Client: My target is a PIN domain-containing protein from Betaproteobacteria: MRIFLDANVLFSAAKSDGAVRQLLGLLAQSGCASCVDAYVVEEARRNLAAKFPASIPYLNELLTTVEVIPTRAQPAGQATYGLPEKDRPVMAAAIAGHCDILVTGDKAHFAPLYGKRIEGVEILSPAMLGLKVLTRRS

My starting nanobody, numbered sequentially along the chain: QVQLQESGGGLVQAGGSLRLSCVASGRSISTDAMVWFRQAPGKERKFVAAILLDATEYAESVKGRFTISRDNAKNTVHLQMNSLKPEDTAVYYCHSYDLRLFRSYWGKGTQVTVSS

This is the structural model for those sequences.
Amino acid sequence: MRIFLDANVLFSAAKSDGAVRQLLGLLAQSGCASCVDAYVVEEARRNLAAKFPASIPYLNELLTTVEVIPTRAQPAGQATYGLPEKDRPVMAAAIAGHCDILVTGDKAHFAPLYGKRIEGVEILSPAMLGLKVLTRRS
Amino acid sequence: QVQLQESGGGLVQAGGSLRLSCVASGRSISTDAMVWFRQAPGKERKFVAAILLDATEYAESVKGRFTISRDNAKNTVHLQMNSLKPEDTAVYYCHSYDLRLFRSYWGKGTQVTVSS
């Protein structure tokens, strides 16, 4: 199962030993492949440098365990999925990278999409993803 | 010592309701994945419902009839079971999964019997 990690997921996992970091450990134990692109990495790095610079080494270590896929610009005239411009490249990369899941904690912009499948990609919150993985393992 | 204790099972007529509770002691379950499973006689244990933080998941056979909830102040998870059917008859087990340590804890189970 291929899972695209939004920048806020990378940020939360790098920032502290909390629920999101624990989720990434669960994904690895369950044989899931985590994917990112340069766009989400740079957003996460920028935000960590501003607020939690001591976490940058953890982000760098985390990135050694994930697949980096090409960044995709969204073509003019394509569906916006109800997303602001800054989030559209995230959706486009997950689709083009043939990810099964896009995981994001951005409730403000992605909550209407949680549980929906867009062009083969299911959009989940971190908690929803954790439950999906745990209930599949039984 | 971590313990999970289920309660609220019993005998009920089809179409009736029951509310199961699972009280945890020995650790906080506020960040655990909490799951209800059920096992009918001679059958494999099956997933019923799960809750992690604000996310819930249900088996297709119980969607719209069962509701899982958590009361972190009481260290308790509940399963509200409405519109019960004879095929819901099983022993119901509470399960706690510690995401930090990758450890599972199980309750002893509570019997639910739905008569037609």

Consultant: The structures and binding effects here are computed rather than measured, and could be wrong.

Client: The binder's S104, in CDR3, has no steady contact with the target. Assess whether S104H is likely to gain or lose affinity.

Consultant: Likely neither; predicted affinity holds. Histidine makes no steady contact either, which probably explains it. The starting design remains the running best.

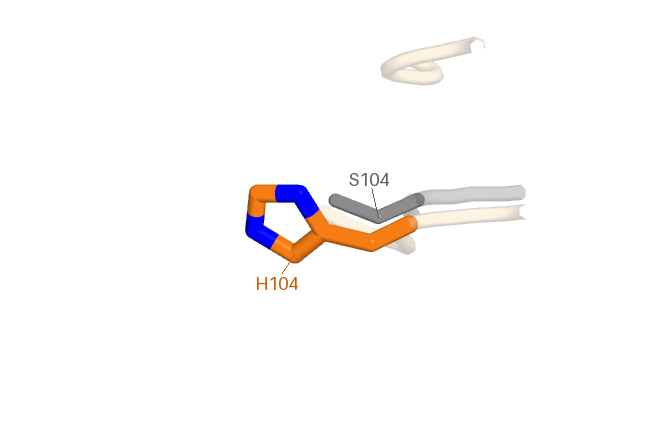
S104H, with no target residue near enough to draw; close-ups show the old side chain in gray, the new in orange and target residues in blue. Here and below, any dashes link polar atoms that lie close in one sampled model; the discussion ignores those that don't recur across predictions.

Client: F102 in CDR3 rests against the target's G25, L26 and Q29. Is F102R worth synthesizing if my goal is tighter binding?

Consultant: Probably not; predicted binding looks unchanged. Arginine gives up G25 and L26 but lies against Q29 and hydrogen-bonds to it. The polar contact may offset the lost hydrophobic packing. F102 stays.

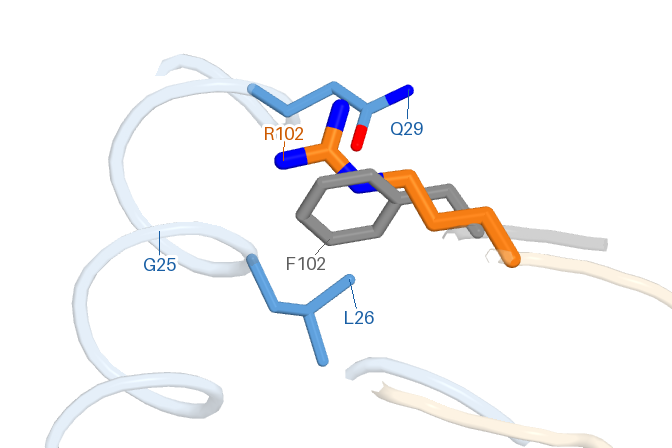
F102R beside the target's G25, L26 and Q29.

Client: A55 in CDR2 sits against the target's A127 and M128. I'm worried A55M might wreck binding. Should I be?

Consultant: Yes, binding is predicted to worsen. The variant has no reliable modelled pose, so its contacts are unknown. Alanine may fit close against this helix, leaving too little room for a long methionine. A55 is kept.

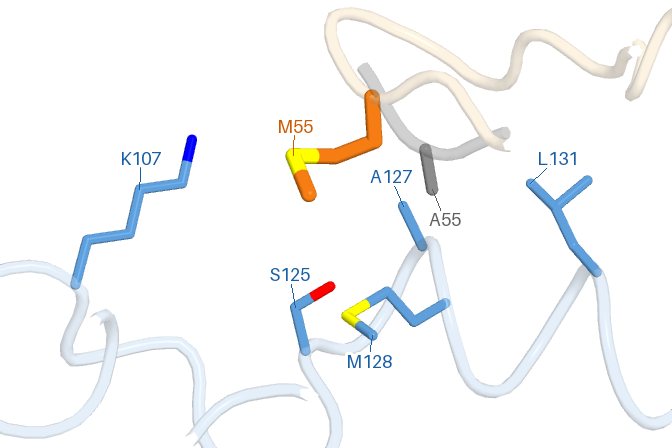
A55M with the target's K107, S125, A127, M128 and L131.

Client: Y97 in CDR3 leans on the target's L134. Is Y97L likely to gain or lose affinity?

Consultant: Likely to lose it. Again the prediction settles on no trustworthy arrangement. Leucine is hydrophobic but shorter, so my guess is that this site needs the reach and flat face of a ring. Y97 stays.

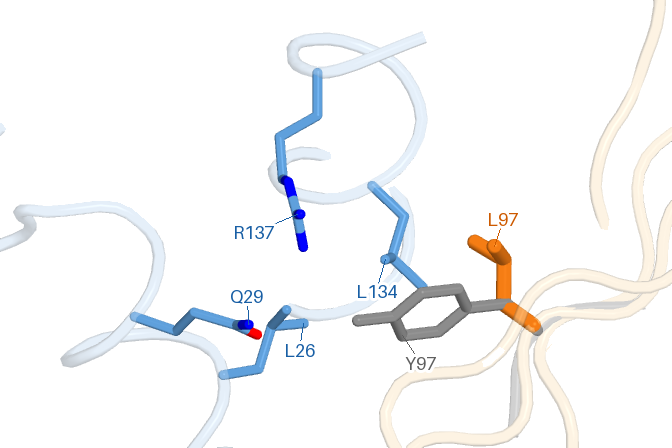
Y97L laid onto the earlier design's pose, near the target's L26, Q29, L134 and R137.

Client: L52 in CDR2 touches the target's G130 and L131. Is L52W worth making for tighter binding?

Consultant: Yes, the predicted gain is large. Tryptophan keeps those contacts and also reaches A19, L23 and A127. The small alanines and glycine probably leave a hydrophobic hollow between the helices, which the broad indole ring fills better than leucine does. This variant becomes the running best.

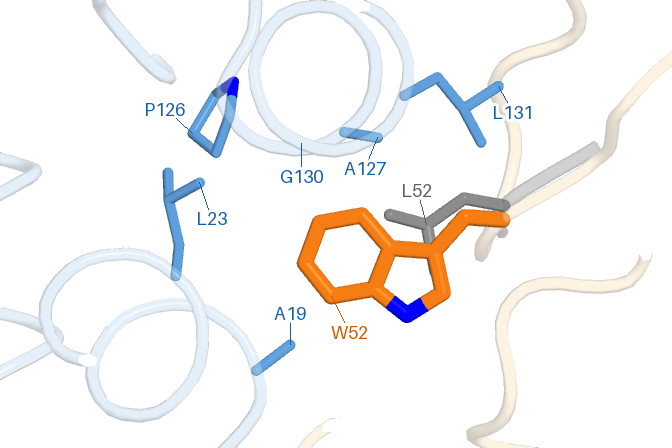
L52W among the target's A19, L23, P126, A127, G130 and L131.

Client: E57 in CDR2 only grazes the target's L131 and T135. Should I worry that E57R will wreck binding?

Consultant: No, it is predicted to enhance it. Arginine lies along L131, K132 and T135 and hydrogen-bonds to T135. It brings a positive charge close to K132, but the added packing and hydrogen bond apparently outweigh the repulsion. E57R joins L52W in the running best.

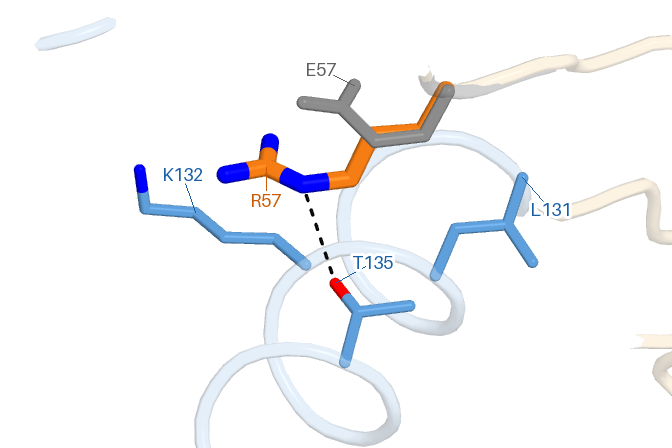
E57R beside the target's L131, K132 and T135.

Client: L99 in CDR3 contacts the target's Q22. Assess whether L99F gains or loses affinity.

Consultant: Likely neither; computed affinity holds. Phenylalanine adds L26 and L134, and the binder's R100 picks up a salt bridge to the target's D17. These extra contacts don't explain the flat result. The running best is unchanged.

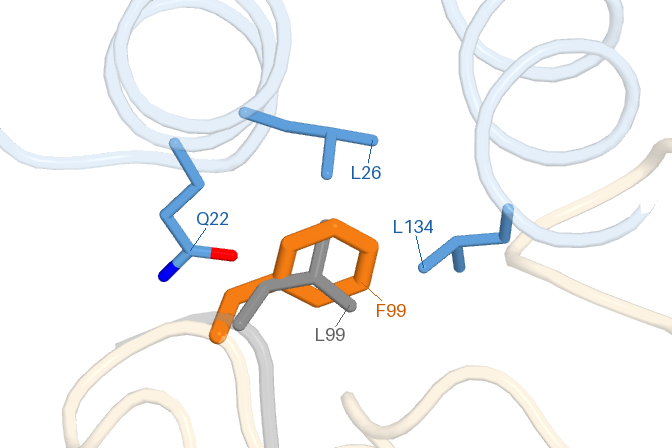
L99F with the target's Q22, L26 and L134.

Client: R100 in CDR3 also rests on the target's Q22. Is R100K worth synthesizing?

Consultant: Probably not; binding looks the same in the prediction. Lysine keeps the Q22 contact, and one long, positive side chain seems to serve as well as the other. R100 stays.

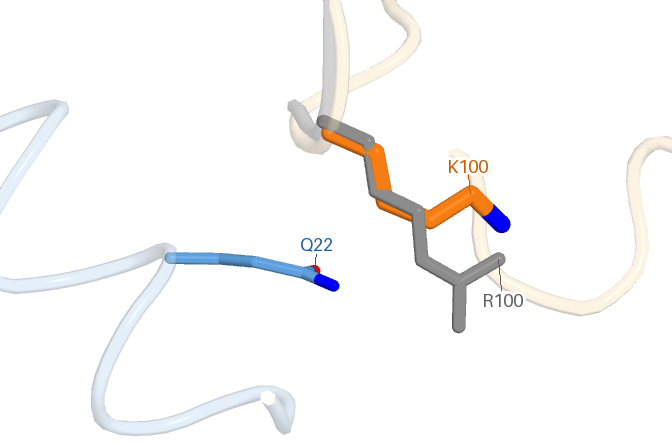
R100K next to the target's Q22.

Client: The next step combines T31G in CDR1 with L99F and S104H. T31 and S104 have no steady target contact, while L99 touches Q22. Should I be worried?

Consultant: No, binding is expected to improve. F99 packs against Q22 and L26, while G31 brushes Q22 and H104 brushes L134. Elsewhere, W52 firms up against L23 and Y97 gains L26, although R57 stops packing on T135 and R100 leaves Q22.

The loops may be settling better around the target's leucines. L99F and S104H each looked neutral alone, but T31G has no separate test, so no single replacement gets the credit. All three enter the running best.

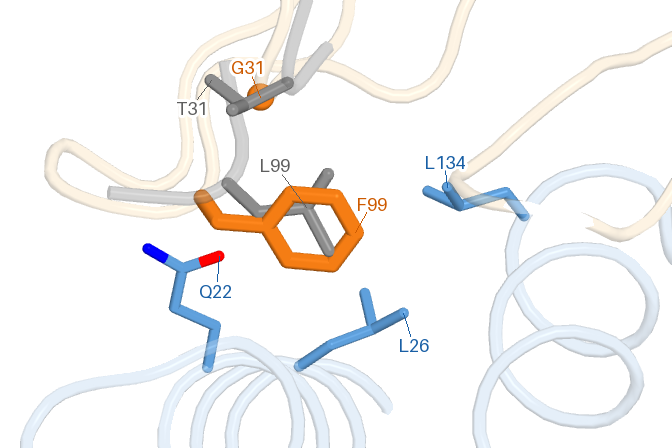
L99F and T31G near the target's Q22, L26 and L134.

Client: Now G31A, T56P in CDR2, and Y97W together. G31 skims the target's Q22, T56 skims L131, and Y97 packs against L26 and L134. Gain or loss?

Consultant: A large predicted loss. A31 has no steady contact, P56 still only skims L131, and W97 keeps L134 but loses L26. Although F99 gains L134, the binder's D54 loses its salt bridge to the target's K107, and A55 comes away from A127 and M128.

Proline might distort CDR2, or the bulkier tryptophan might shift the binder, but the effects of the three replacements can't be separated. None is kept.

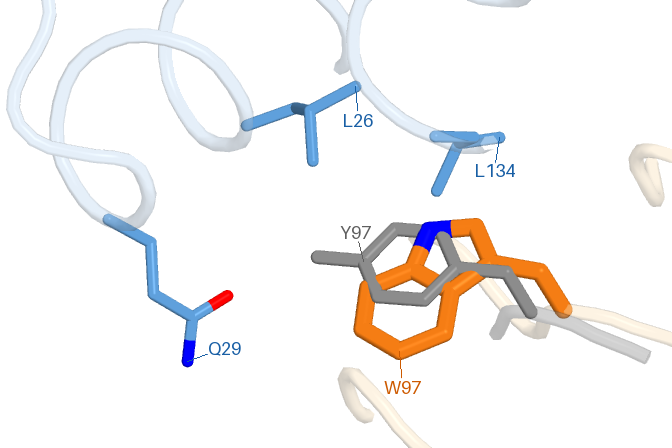
Y97W with the target's L26, Q29 and L134.

Client: With Y97 still against the target's L26 and L134, is Y97F worth making for tighter binding?

Consultant: Probably not; modelled binding is about level. Phenylalanine keeps both contacts, and the binder's F102 gains L26. Taken with the predicted loss for leucine, this suggests that the ring matters and the hydroxyl adds little. Y97 remains.

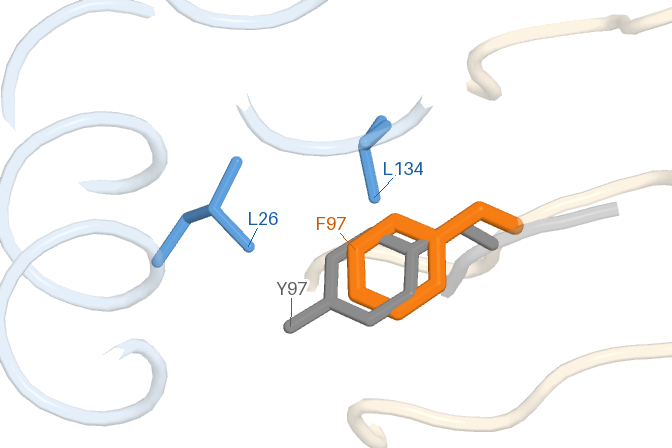
Y97F beside the target's L26 and L134.

Client: T56 makes only glancing contact with the target's L131. Might T56R wreck binding?

Consultant: No, it is predicted to leave binding alone. Arginine also just grazes L131, so its extra length and charge probably face solvent. T56 stays.

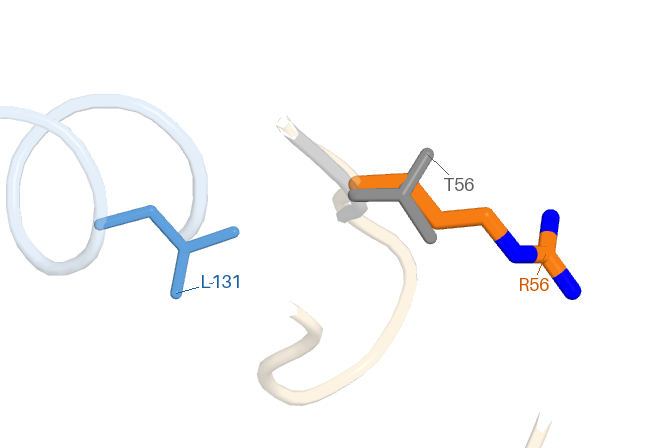
T56R near the target's L131.

Client: W52 contacts the target's A19, L23, A127, G130 and L131. Is W52H likely to gain or lose affinity?

Consultant: Likely to lose a great deal. Histidine retains only A127 and L131, and the neighboring L53 loses its contact with the target's A19. A smaller, more polar ring probably leaves the hollow underfilled. With leucine also predicted to trail tryptophan, the site seems to favor a large hydrophobic surface. W52 is kept.

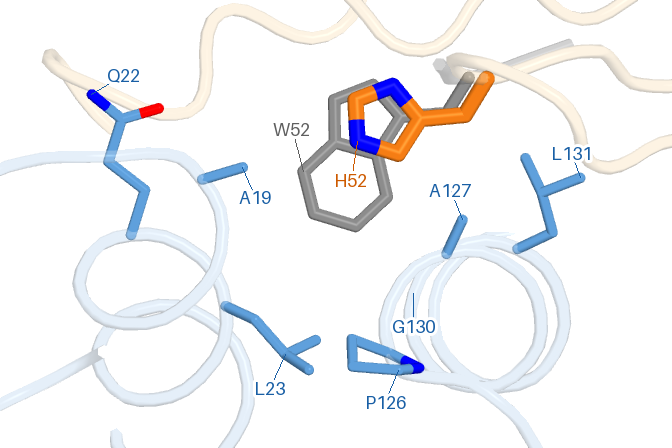
W52H among the target's A19, Q22, L23, P126, A127, G130 and L131.

Client: F99 lies against the target's Q22 and L26. Is F99Y worth synthesizing?

Consultant: No, it is predicted to bind worse. Tyrosine keeps both contacts and adds a hydrogen bond to the backbone of G130, so the contacts alone don't explain the loss. Perhaps taking its hydroxyl out of water costs more than that bond repays, a cost that leucine and phenylalanine avoid. F99 stays.

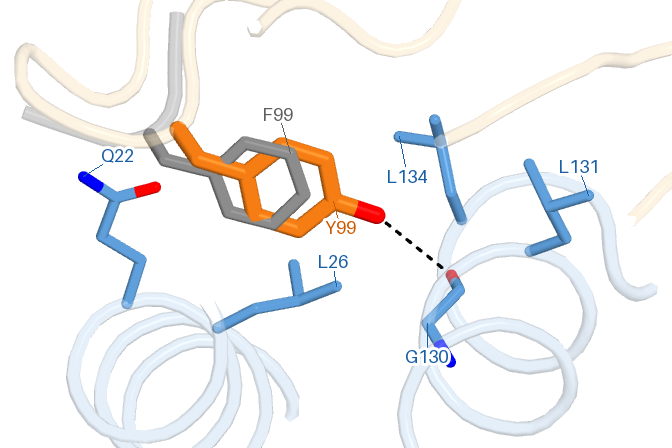
F99Y with the target's Q22, L26, G130, L131 and L134.

Client: In the running best, F102 touches the target's G25 and Q29. Should I worry about F102R in this setting?

Consultant: No, predicted binding again holds steady. Arginine packs only against Q29, this time without the hydrogen bond. The earlier trade-off therefore can't be the whole explanation; this position may simply tolerate either side chain. F102 is retained.

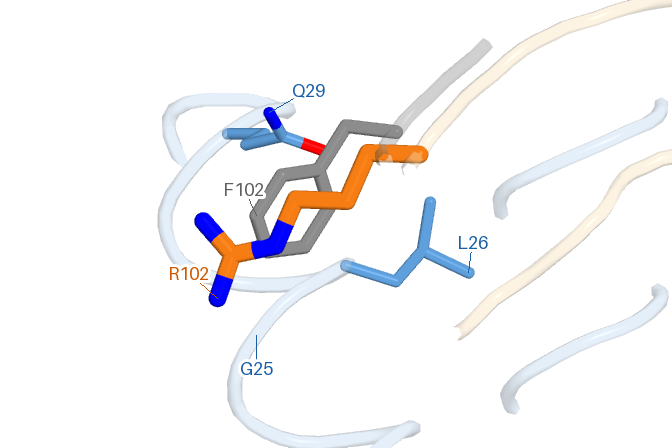
F102R in the running best, beside the target's G25, L26 and Q29.

Client: Which design comes out best overall?

Consultant: The one carrying T31G, L52W, E57R, L99F and S104H. It has a confidently modelled interface and is predicted to bind far better than the starting nanobody: QVQLQESGGGLVQAGGSLRLSCVASGRSISGDAMVWFRQAPGKERKFVAAIWLDATRYAESVKGRFTISRDNAKNTVHLQMNSLKPEDTAVYYCHSYDFRLFRHYWGKGTQVTVSS

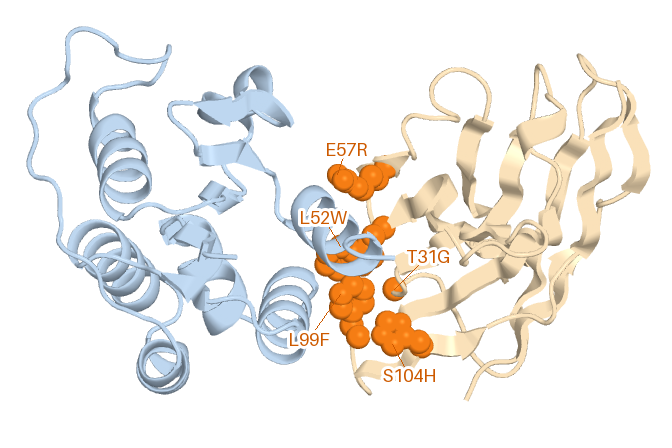
The final complex, with the target in pale blue, the binder in pale orange and side chains that differ from the start as orange spheres.

Client: So what does this target want from a binder?

Consultant: The predictions favor hydrophobic coverage of the helical surface spanning the target's A19 to Q29 and A127 to T135. Above all, they favor tryptophan at binder position 52, reaching A19, L23, A127, G130 and L131. Nearby, they favor a small alanine at 55, against A127 and M128, and arginine at 57, lying along L131 and hydrogen-bonding to T135. The binder's L53 packing and the salt bridge from D54 to the target's K107 also feature in the best model, though neither is tested directly.

In CDR3, they favor tyrosine or phenylalanine at 97, against the target's L26 and L134, and a nonpolar side chain at 99, beside Q22. Positions 56, 100 and 102 tolerate the single replacements tried, with no predicted gain.

They argue against a smaller or more polar residue at 52, methionine at 55, leucine at 97, tyrosine at 99, and the combination of G31A, T56P and Y97W. Here, filling the hydrophobic surface well appears to matter more than merely adding a hydrogen bond.